# Shaping a nanobody against a Mesotoga response regulator domain

The target is a response regulatory domain-containing protein from Mesotoga, and the sequence used here may be one domain of it. The binding site is a mostly helical surface with an adjoining loop.

Target sequence: MKILIVEDEKNIVLSLKLMLEKMGHDVVCTRSGVEALEISRKISPDLVLLDIVLPGMDGFLVCQAMRKESDTSKTPIIFISALSREEDIKKAFNAGANEYIVKPFTPEKIRETVEKWL

Starting nanobody: DVQLQESGGGSVQAGGSLTLSCTASGLSLSRYVVGWYRQAPGKERELIATIGSYGGTWYKDSVQGRFIITRDNTGDNTKSTVTLQMNRLKPEDTAVYYCNTEDFDRGISTWGQGTRVTVSS

The two are predicted to dock like this:
Amino acid sequence: MKILIVEDEKNIVLSLKLMLEKMGHDVVCTRSGVEALEISRKISPDLVLLDIVLPGMDGFLVCQAMRKESDTSKTPIIFISALSREEDIKKAFNAGANEYIVKPFTPEKIRETVEKWL
Amino acid sequence: DVQLQESGGGSVQAGGSLTLSCTASGLSLSRYVVGWYRQAPGKERELIATIGSYGGTWYKDSVQGRFIITRDNTGDNTKSTVTLQMNRLKPEDTAVYYCNTEDFDRGISTWGQGTRVTVSS
Repeated sequence: MKILIVEDEKNIVLSLKLMLEKMGHDVVCTRSGVEALEISRKISPDLVLLDIVLPGMDGFLVCQAMRKESDTSKTPIIFISALSREEDIKKAFNAGANEYIVKPFTPEKIRETVEKWL
Repeated sequence: DVQLQESGGGSVQAGGSLTLSCTASGLSLSRYVVGWYRQAPGKERELIATIGSYGGTWYKDSVQGRFIITRDNTGDNTKSTVTLQMNRLKPEDTAVYYCNTEDFDRGISTWGQGTRVTVSS
């Protein structure tokens, strides 16, 4: 399966990429919300892992934009974020999220969540 | 005018179960993100479960594995229902439970009147 990671912190990207590749997935990464939209149109990912705090376009806007485009409107979108306030969680689901994972996360939490949506 | 109504509250012994329901008049819940909140005596209201319009759910750690939020998307669109199945209840779950919807684009938040849950030890 093809997974897009949208995250600007290098250590988190490396951790997620290693976990997902060990599970047998093809992983594409980007640090930019605008680039994420461009990449998602090109590769049609099977699942997206999405941070909220990104340079330029934040993760809420990325999620909303993907939901409005027919090619990506049903793609599973899992937020992974340091933000844990109730308002942020509700805003993510209002933008169209399928899941919300608060950092820090465990390999088991990532595995279980990805398997649920693939 | 849009109103939410919670039902299913009551008293139960610790270890027991209850099922809460949230219904709406004037809108279909099937297209909205619905949250369940609770407010224990002397405490702030807290979000404990959310169900999204894209088939996802979120649970606060204190209820994860015990509470199950579901949406009934069958039947009449004018009377869609969201339920909260509460299992293995503890005295700490004693609270008034509220359902809520938010229309983020319009800045509108709609709340029910609440349903009381009491869990005795």

Residues are numbered sequentially along each chain, not by an antibody scheme. All structures and binding effects described here are predicted by computation, not measured in a laboratory.

In the starting model, binder V33 in CDR1 rests against target K90, F93 and N94. In the binder's CDR2, T50 meets target F93, W58 covers target I89 and F93, and Y54 lies against target R67 and G96, with a backbone hydrogen bond to target N98. In CDR3, N100 hydrogen-bonds to target K90, and F104 contacts target K91 and N94. Binder framework residue L47 touches target E86 and K90 and makes a backbone hydrogen bond to the former.

Each round mutates the best design so far, called the reference, and is judged against it.

## Round 1: E102->D

Shortening this CDR3 side chain with E102->D is predicted to improve binding. The glutamate only grazes target K90 and N94, whereas the aspartate forms a salt bridge with K90. Binder framework residue Y37 gains a hydrogen bond to the same lysine, while binder Y54 loses its backbone bond to target N98. Since the charge is unchanged, the benefit probably comes from better placement of the carboxylate. The variant becomes the reference.

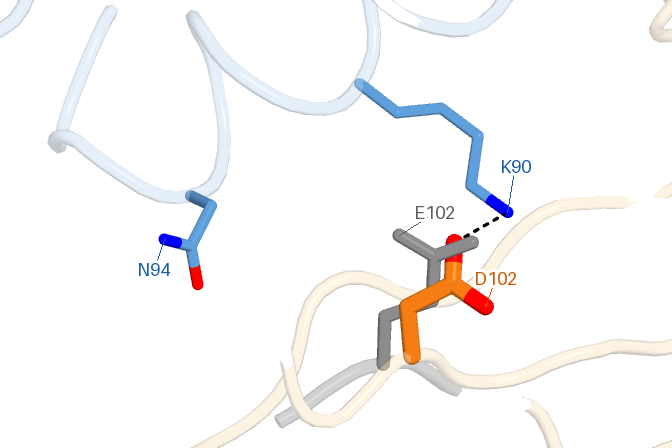
E102->D beside target K90 and N94, with the old side chain in gray, the new one in orange and target residues in blue. Only one of the repeated predictions is pictured each time, with dashes for its possible hydrogen bonds; the discussion ignores those that don't recur across predictions.

## Round 2: G52->V

With G52->V in CDR2, computed binding goes down sharply. The glycine makes marginal contact with target F93, and the valine variant cannot be placed reliably on the target. A branched side chain may crowd the interface or distort the loop, but there are no dependable contacts to settle the cause. Glycine stays.

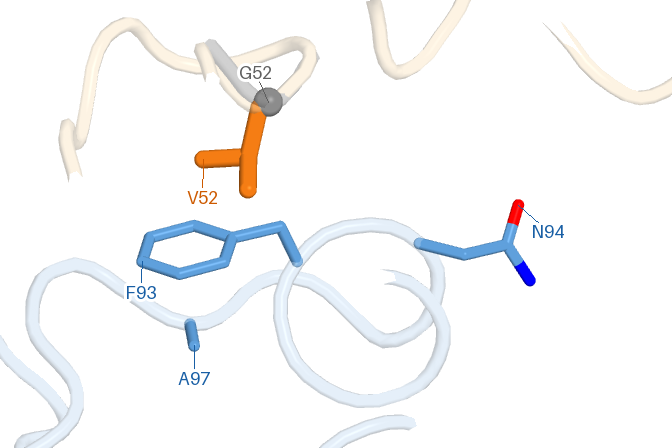
G52->V laid onto the earlier design's pose, with target F93, N94 and A97.

## Round 3: S53->N

The neighboring mutation S53->N leaves predicted binding about the same. Serine brushes target F93, and asparagine extends this faint contact to target N94 and G96. Binder Y54 regains its backbone hydrogen bond to target N98, with no evident net benefit. The amide appears to find no firm partner, and the reference is unchanged.

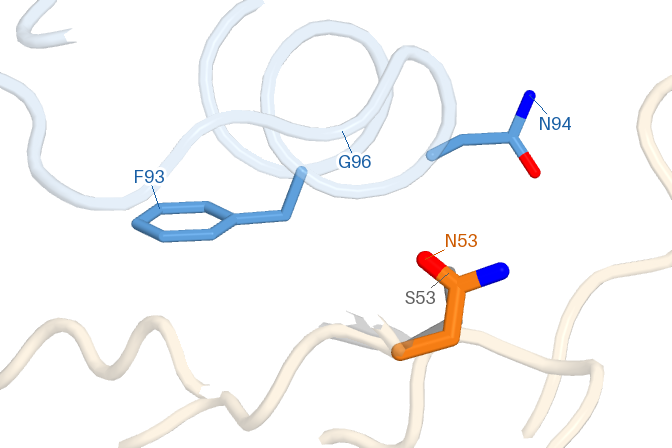
S53->N with target F93, N94 and G96.

## Round 4: V33->R

In CDR1, V33->R is predicted to destabilize the complex greatly. Arginine keeps valine's contacts with target K90, F93 and N94 and adds a hydrogen bond to N94, but it brings a positive charge close to K90. That lysine loses its hydrogen bonds with binder Y37 and N100 and its contact with binder L47. Repulsion plausibly disrupts a network worth more than the new bond, and the mutation is dropped.

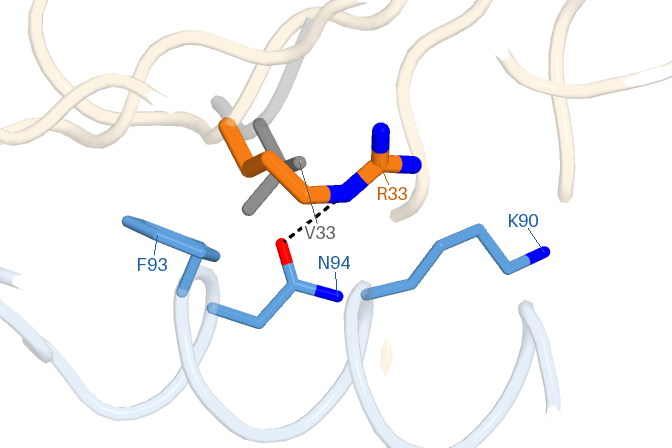
V33->R with target K90, F93 and N94.

## Round 5: Y54->H

Exchanging rings in CDR2 through Y54->H is computed to be roughly neutral. Histidine lies against target R67 and G96 just as tyrosine does, which suggests that a smaller ring is enough for this contact and that the tyrosine hydroxyl adds little. The reference keeps tyrosine.

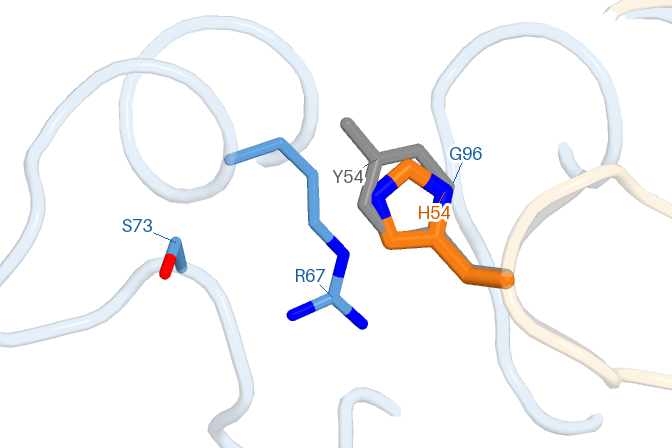
Y54->H with target R67, S73 and G96.

## Round 6: G56->E

Predicted binding is much weaker after G56->E in CDR2. The glycine sits at the fringe of target F93, A97 and N98, and with glutamate the model finds no trustworthy arrangement of the complex. Added bulk, charge or lost backbone freedom could each be responsible. The mutation is discarded.

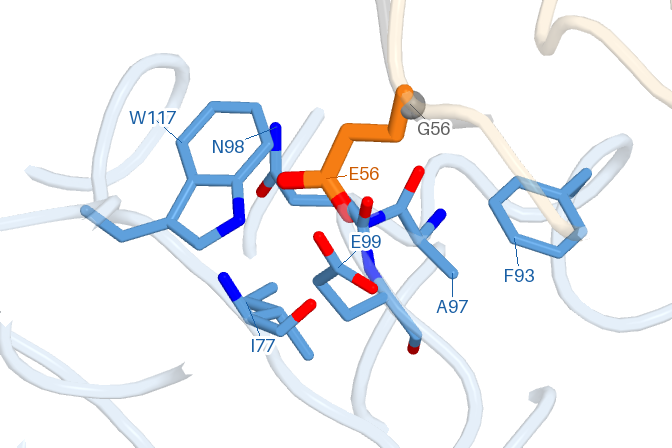
G56->E laid onto the earlier design's pose, with target residues including F93, A97, N98 and E99.

## Round 7: G56->P

At the same position, G56->P is predicted to impair binding. Proline makes fuller contact than glycine with target F93, A97 and N98 and also reaches target W117. Binder S53 gains a hydrogen bond to target N94 and binder Y54 meets target A95, while binder V33 loses target F93. These mostly added contacts do not explain the decline, which may reflect a loop shape that suits glycine. The reference stands.

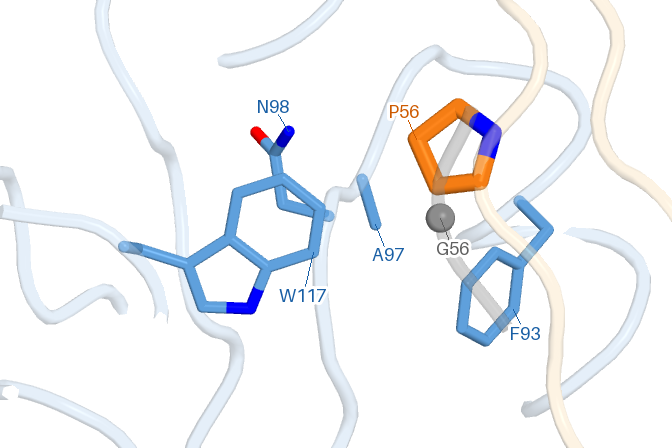
G56->P with target F93, A97, N98 and W117.

## Round 8: S53->P

Elsewhere in CDR2, S53->P is predicted to stabilize the complex. Serine skims target F93, proline only skims F93 and N94, and binder V33 loses its contact with that phenylalanine, so the contacts offer little explanation. One possibility is that proline, unlike serine or asparagine, holds the loop in a shape suited to binding. P53 joins D102 in the reference.

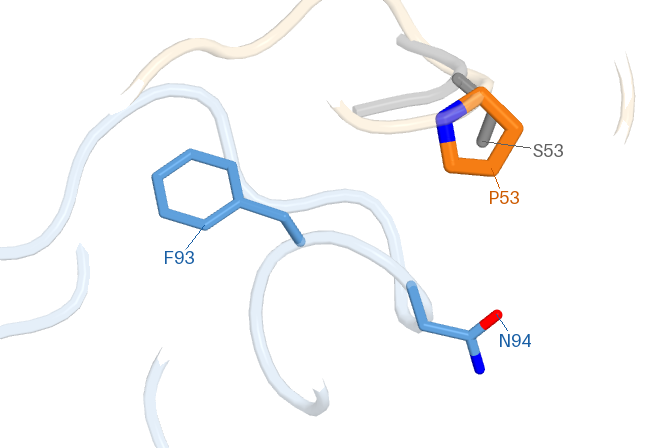
S53->P with target F93 and N94.

## Round 9: F104->A

Removing a CDR3 ring with F104->A is computed to be highly unfavorable. In the current reference, the phenylalanine spans target K90, K91 and N94, but alanine reaches only N94. Lysine has a long hydrocarbon stem beneath its charge, and covering those stems is probably what makes the ring valuable. Binder V33 regains target F93 and binder Y54 its backbone bond to target N98, without making up the loss. Phenylalanine is retained.

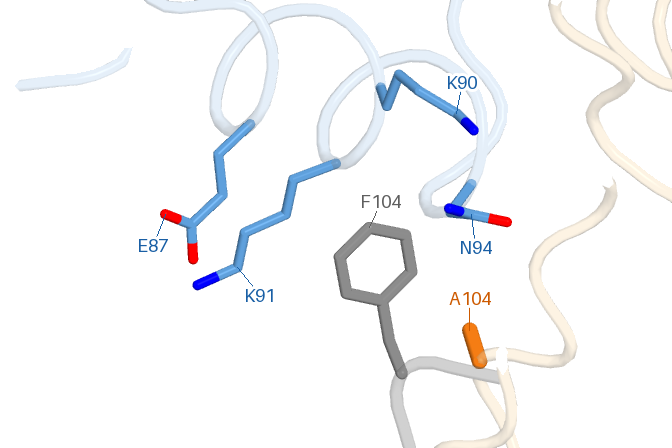
F104->A with target E87, K90, K91 and N94.

## Round 10: F104->V

Computed binding goes down steeply with F104->V. Valine offers more nonpolar surface than alanine, yet it too keeps target N94 and loses target K90 and K91. The same contacts return at binder V33 and Y54. Hydrophobic character without reach appears insufficient, and the reference is unchanged.

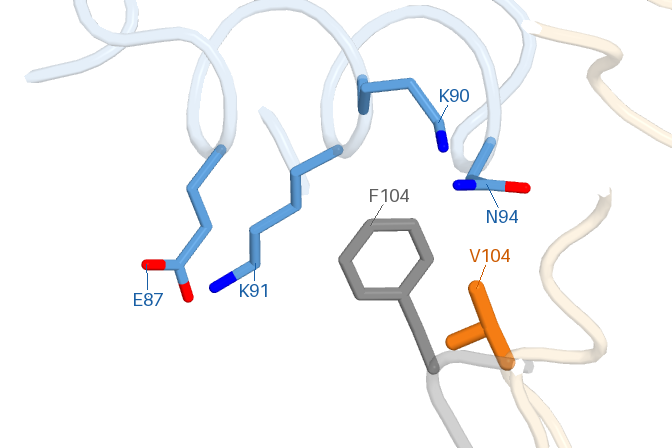
F104->V with target E87, K90, K91 and N94.

## Round 11: F104->T

The mutation F104->T is predicted to impair binding severely. Threonine resembles valine in shape and repeats its pattern: contact with target N94 survives, both target lysines are released, and binder V33 and Y54 recover the same interactions. Its hydroxyl seems to offer no substitute for the ring's broad surface, so F104 remains.

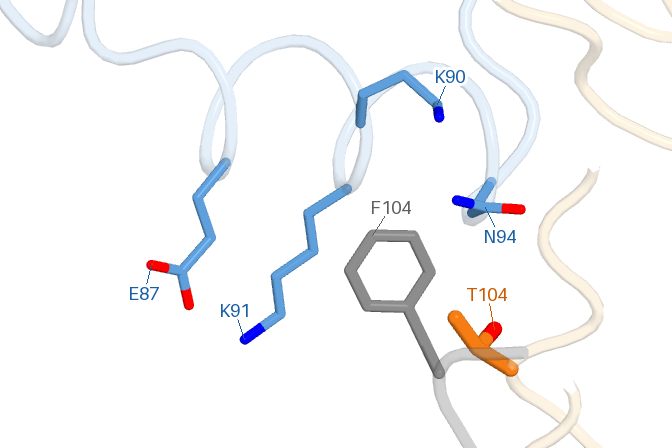
F104->T with target E87, K90, K91 and N94.

## Round 12: V33->L

Predicted binding is stronger with V33->L. In the reference, valine touches target K90 and N94 only. Leucine keeps both and reaches target F93, while binder Y54 gains contact with target A95. The longer side chain probably fills this space better, without the charge that arginine brings near target K90. L33 is carried forward with P53 and D102.

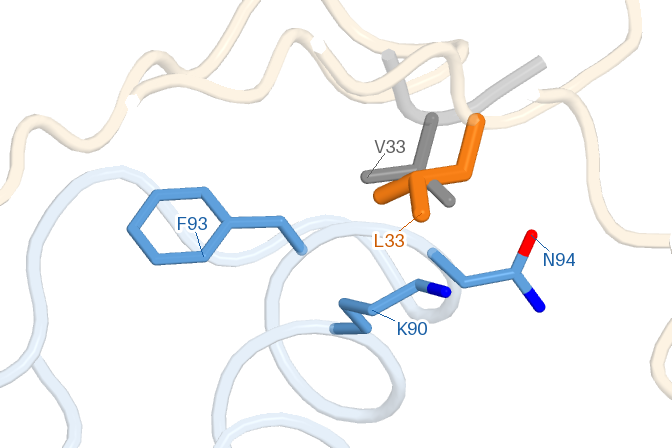
V33->L with target K90, F93 and N94.

## Round 13: D102->G

In CDR3, D102->G is predicted to destabilize the complex greatly. The mutation removes the carboxylate that pairs with target K90, and no reliable binding geometry emerges. This fits an important role for the salt bridge, although glycine may also loosen the loop. Aspartate stays.

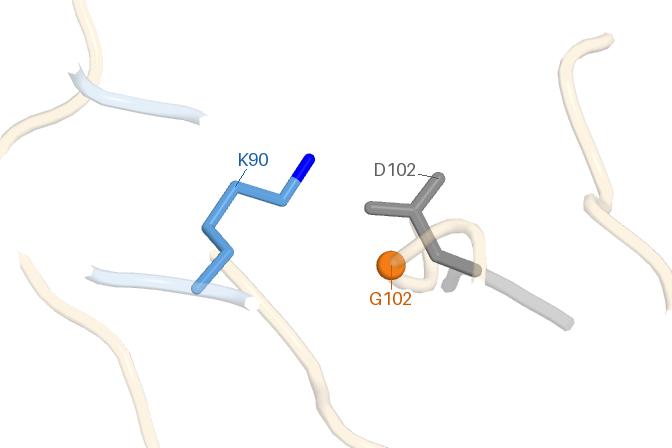
D102->G laid onto the earlier design's pose, with target K90.

## Round 14: G56->L

With G56->L, predicted binding is far weaker. The nanobody adopts a different pose: whereas glycine borders target F93, A97 and N98, leucine lies against target V34, L37 and E38, with a backbone hydrogen bond to E38. Together with the glutamate and proline results, this suggests that the original pose depends on glycine's small size or backbone freedom. The mutation is not kept.

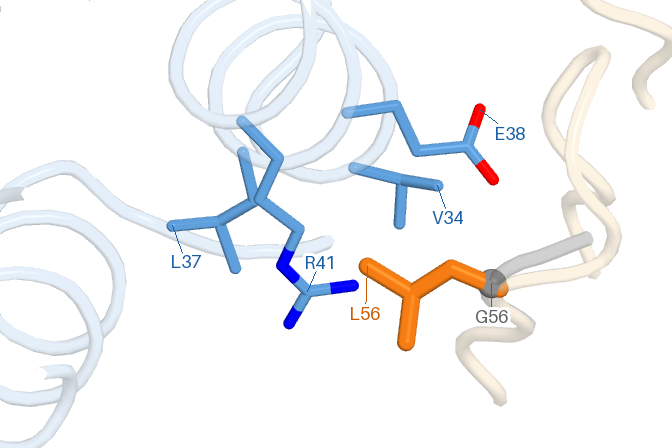
G56->L with the old binder laid onto the new pose, showing target V34, L37, E38 and R41.

## Round 15: F104->L

The substitution F104->L is computed to be unfavorable. Leucine preserves contact with target K91 and N94 but not K90, which also loses its hydrogen bond with binder N100. The penalty is milder than those seen for alanine, valine and threonine against the earlier reference, consistent with leucine covering more of the ring's footprint. The reference keeps phenylalanine.

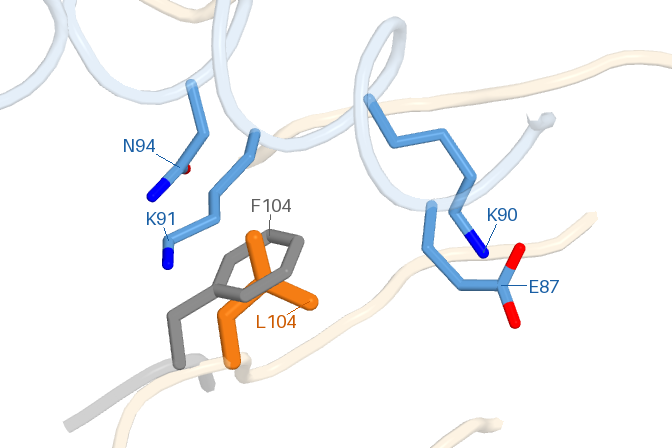
F104->L with target E87, K90, K91 and N94.

## Round 16: L33->A

When L33->A trims the CDR1 side chain, computed binding goes down. Alanine still meets target K90, F93 and N94 and adds a backbone hydrogen bond to N94. However, binder Y37 loses its bond to target K90, and binder Y54 loses target A95. A methyl group probably fills the space less well than leucine, letting neighboring contacts shift. Leucine is retained.

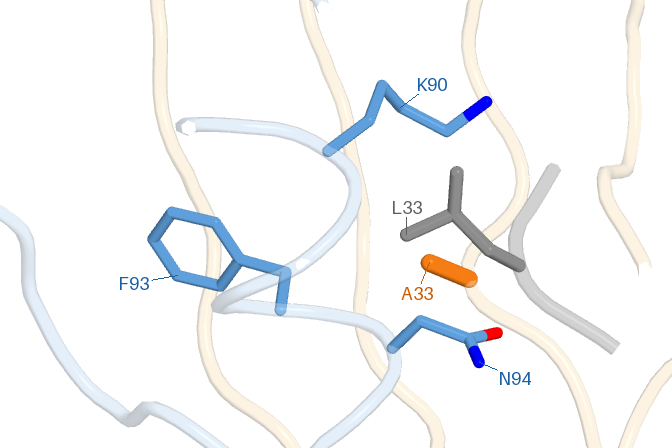
L33->A with target K90, F93 and N94.

## The final design

The best design is the reference established in round 12, V33->L/S53->P/E102->D. Its predicted binding is much stronger than that of the starting nanobody, and its interface is modelled with confidence.

Final sequence: DVQLQESGGGSVQAGGSLTLSCTASGLSLSRYLVGWYRQAPGKERELIATIGPYGGTWYKDSVQGRFIITRDNTGDNTKSTVTLQMNRLKPEDTAVYYCNTDDFDRGISTWGQGTRVTVSS

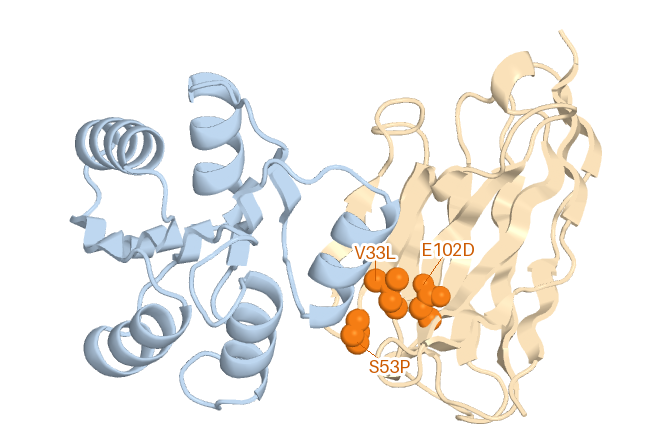
The whole final complex, with the target in pale blue, the binder in pale orange and the side chains that differ from the start as orange spheres.

## What this target asks of a binder

The predictions favor a binder organized around target K90, F93 and N94. The lysine's charged tip takes a salt bridge from binder D102, where aspartate outperforms glutamate and glycine, and hydrogen bonds from binder Y37 and N100. Nonpolar side chains complete the fit: leucine at binder position 33 spans all three target residues, and a broad aromatic ring at binder position 104 covers target K90, K91 and N94. Binder L47, T50 and W58 extend the interface over target E86, I89 and F93, although they, like Y37 and N100, are untested by mutation.

In the binder's CDR2, the predictions favor glycine at positions 52 and 56 and proline at 53, which rests against target N94 in the final model. Either tyrosine or histidine serves at 54. They argue against replacing those glycines, bringing a positive charge near target K90 from binder position 33, removing the acid at 102, or shrinking the side chains at 33 and 104.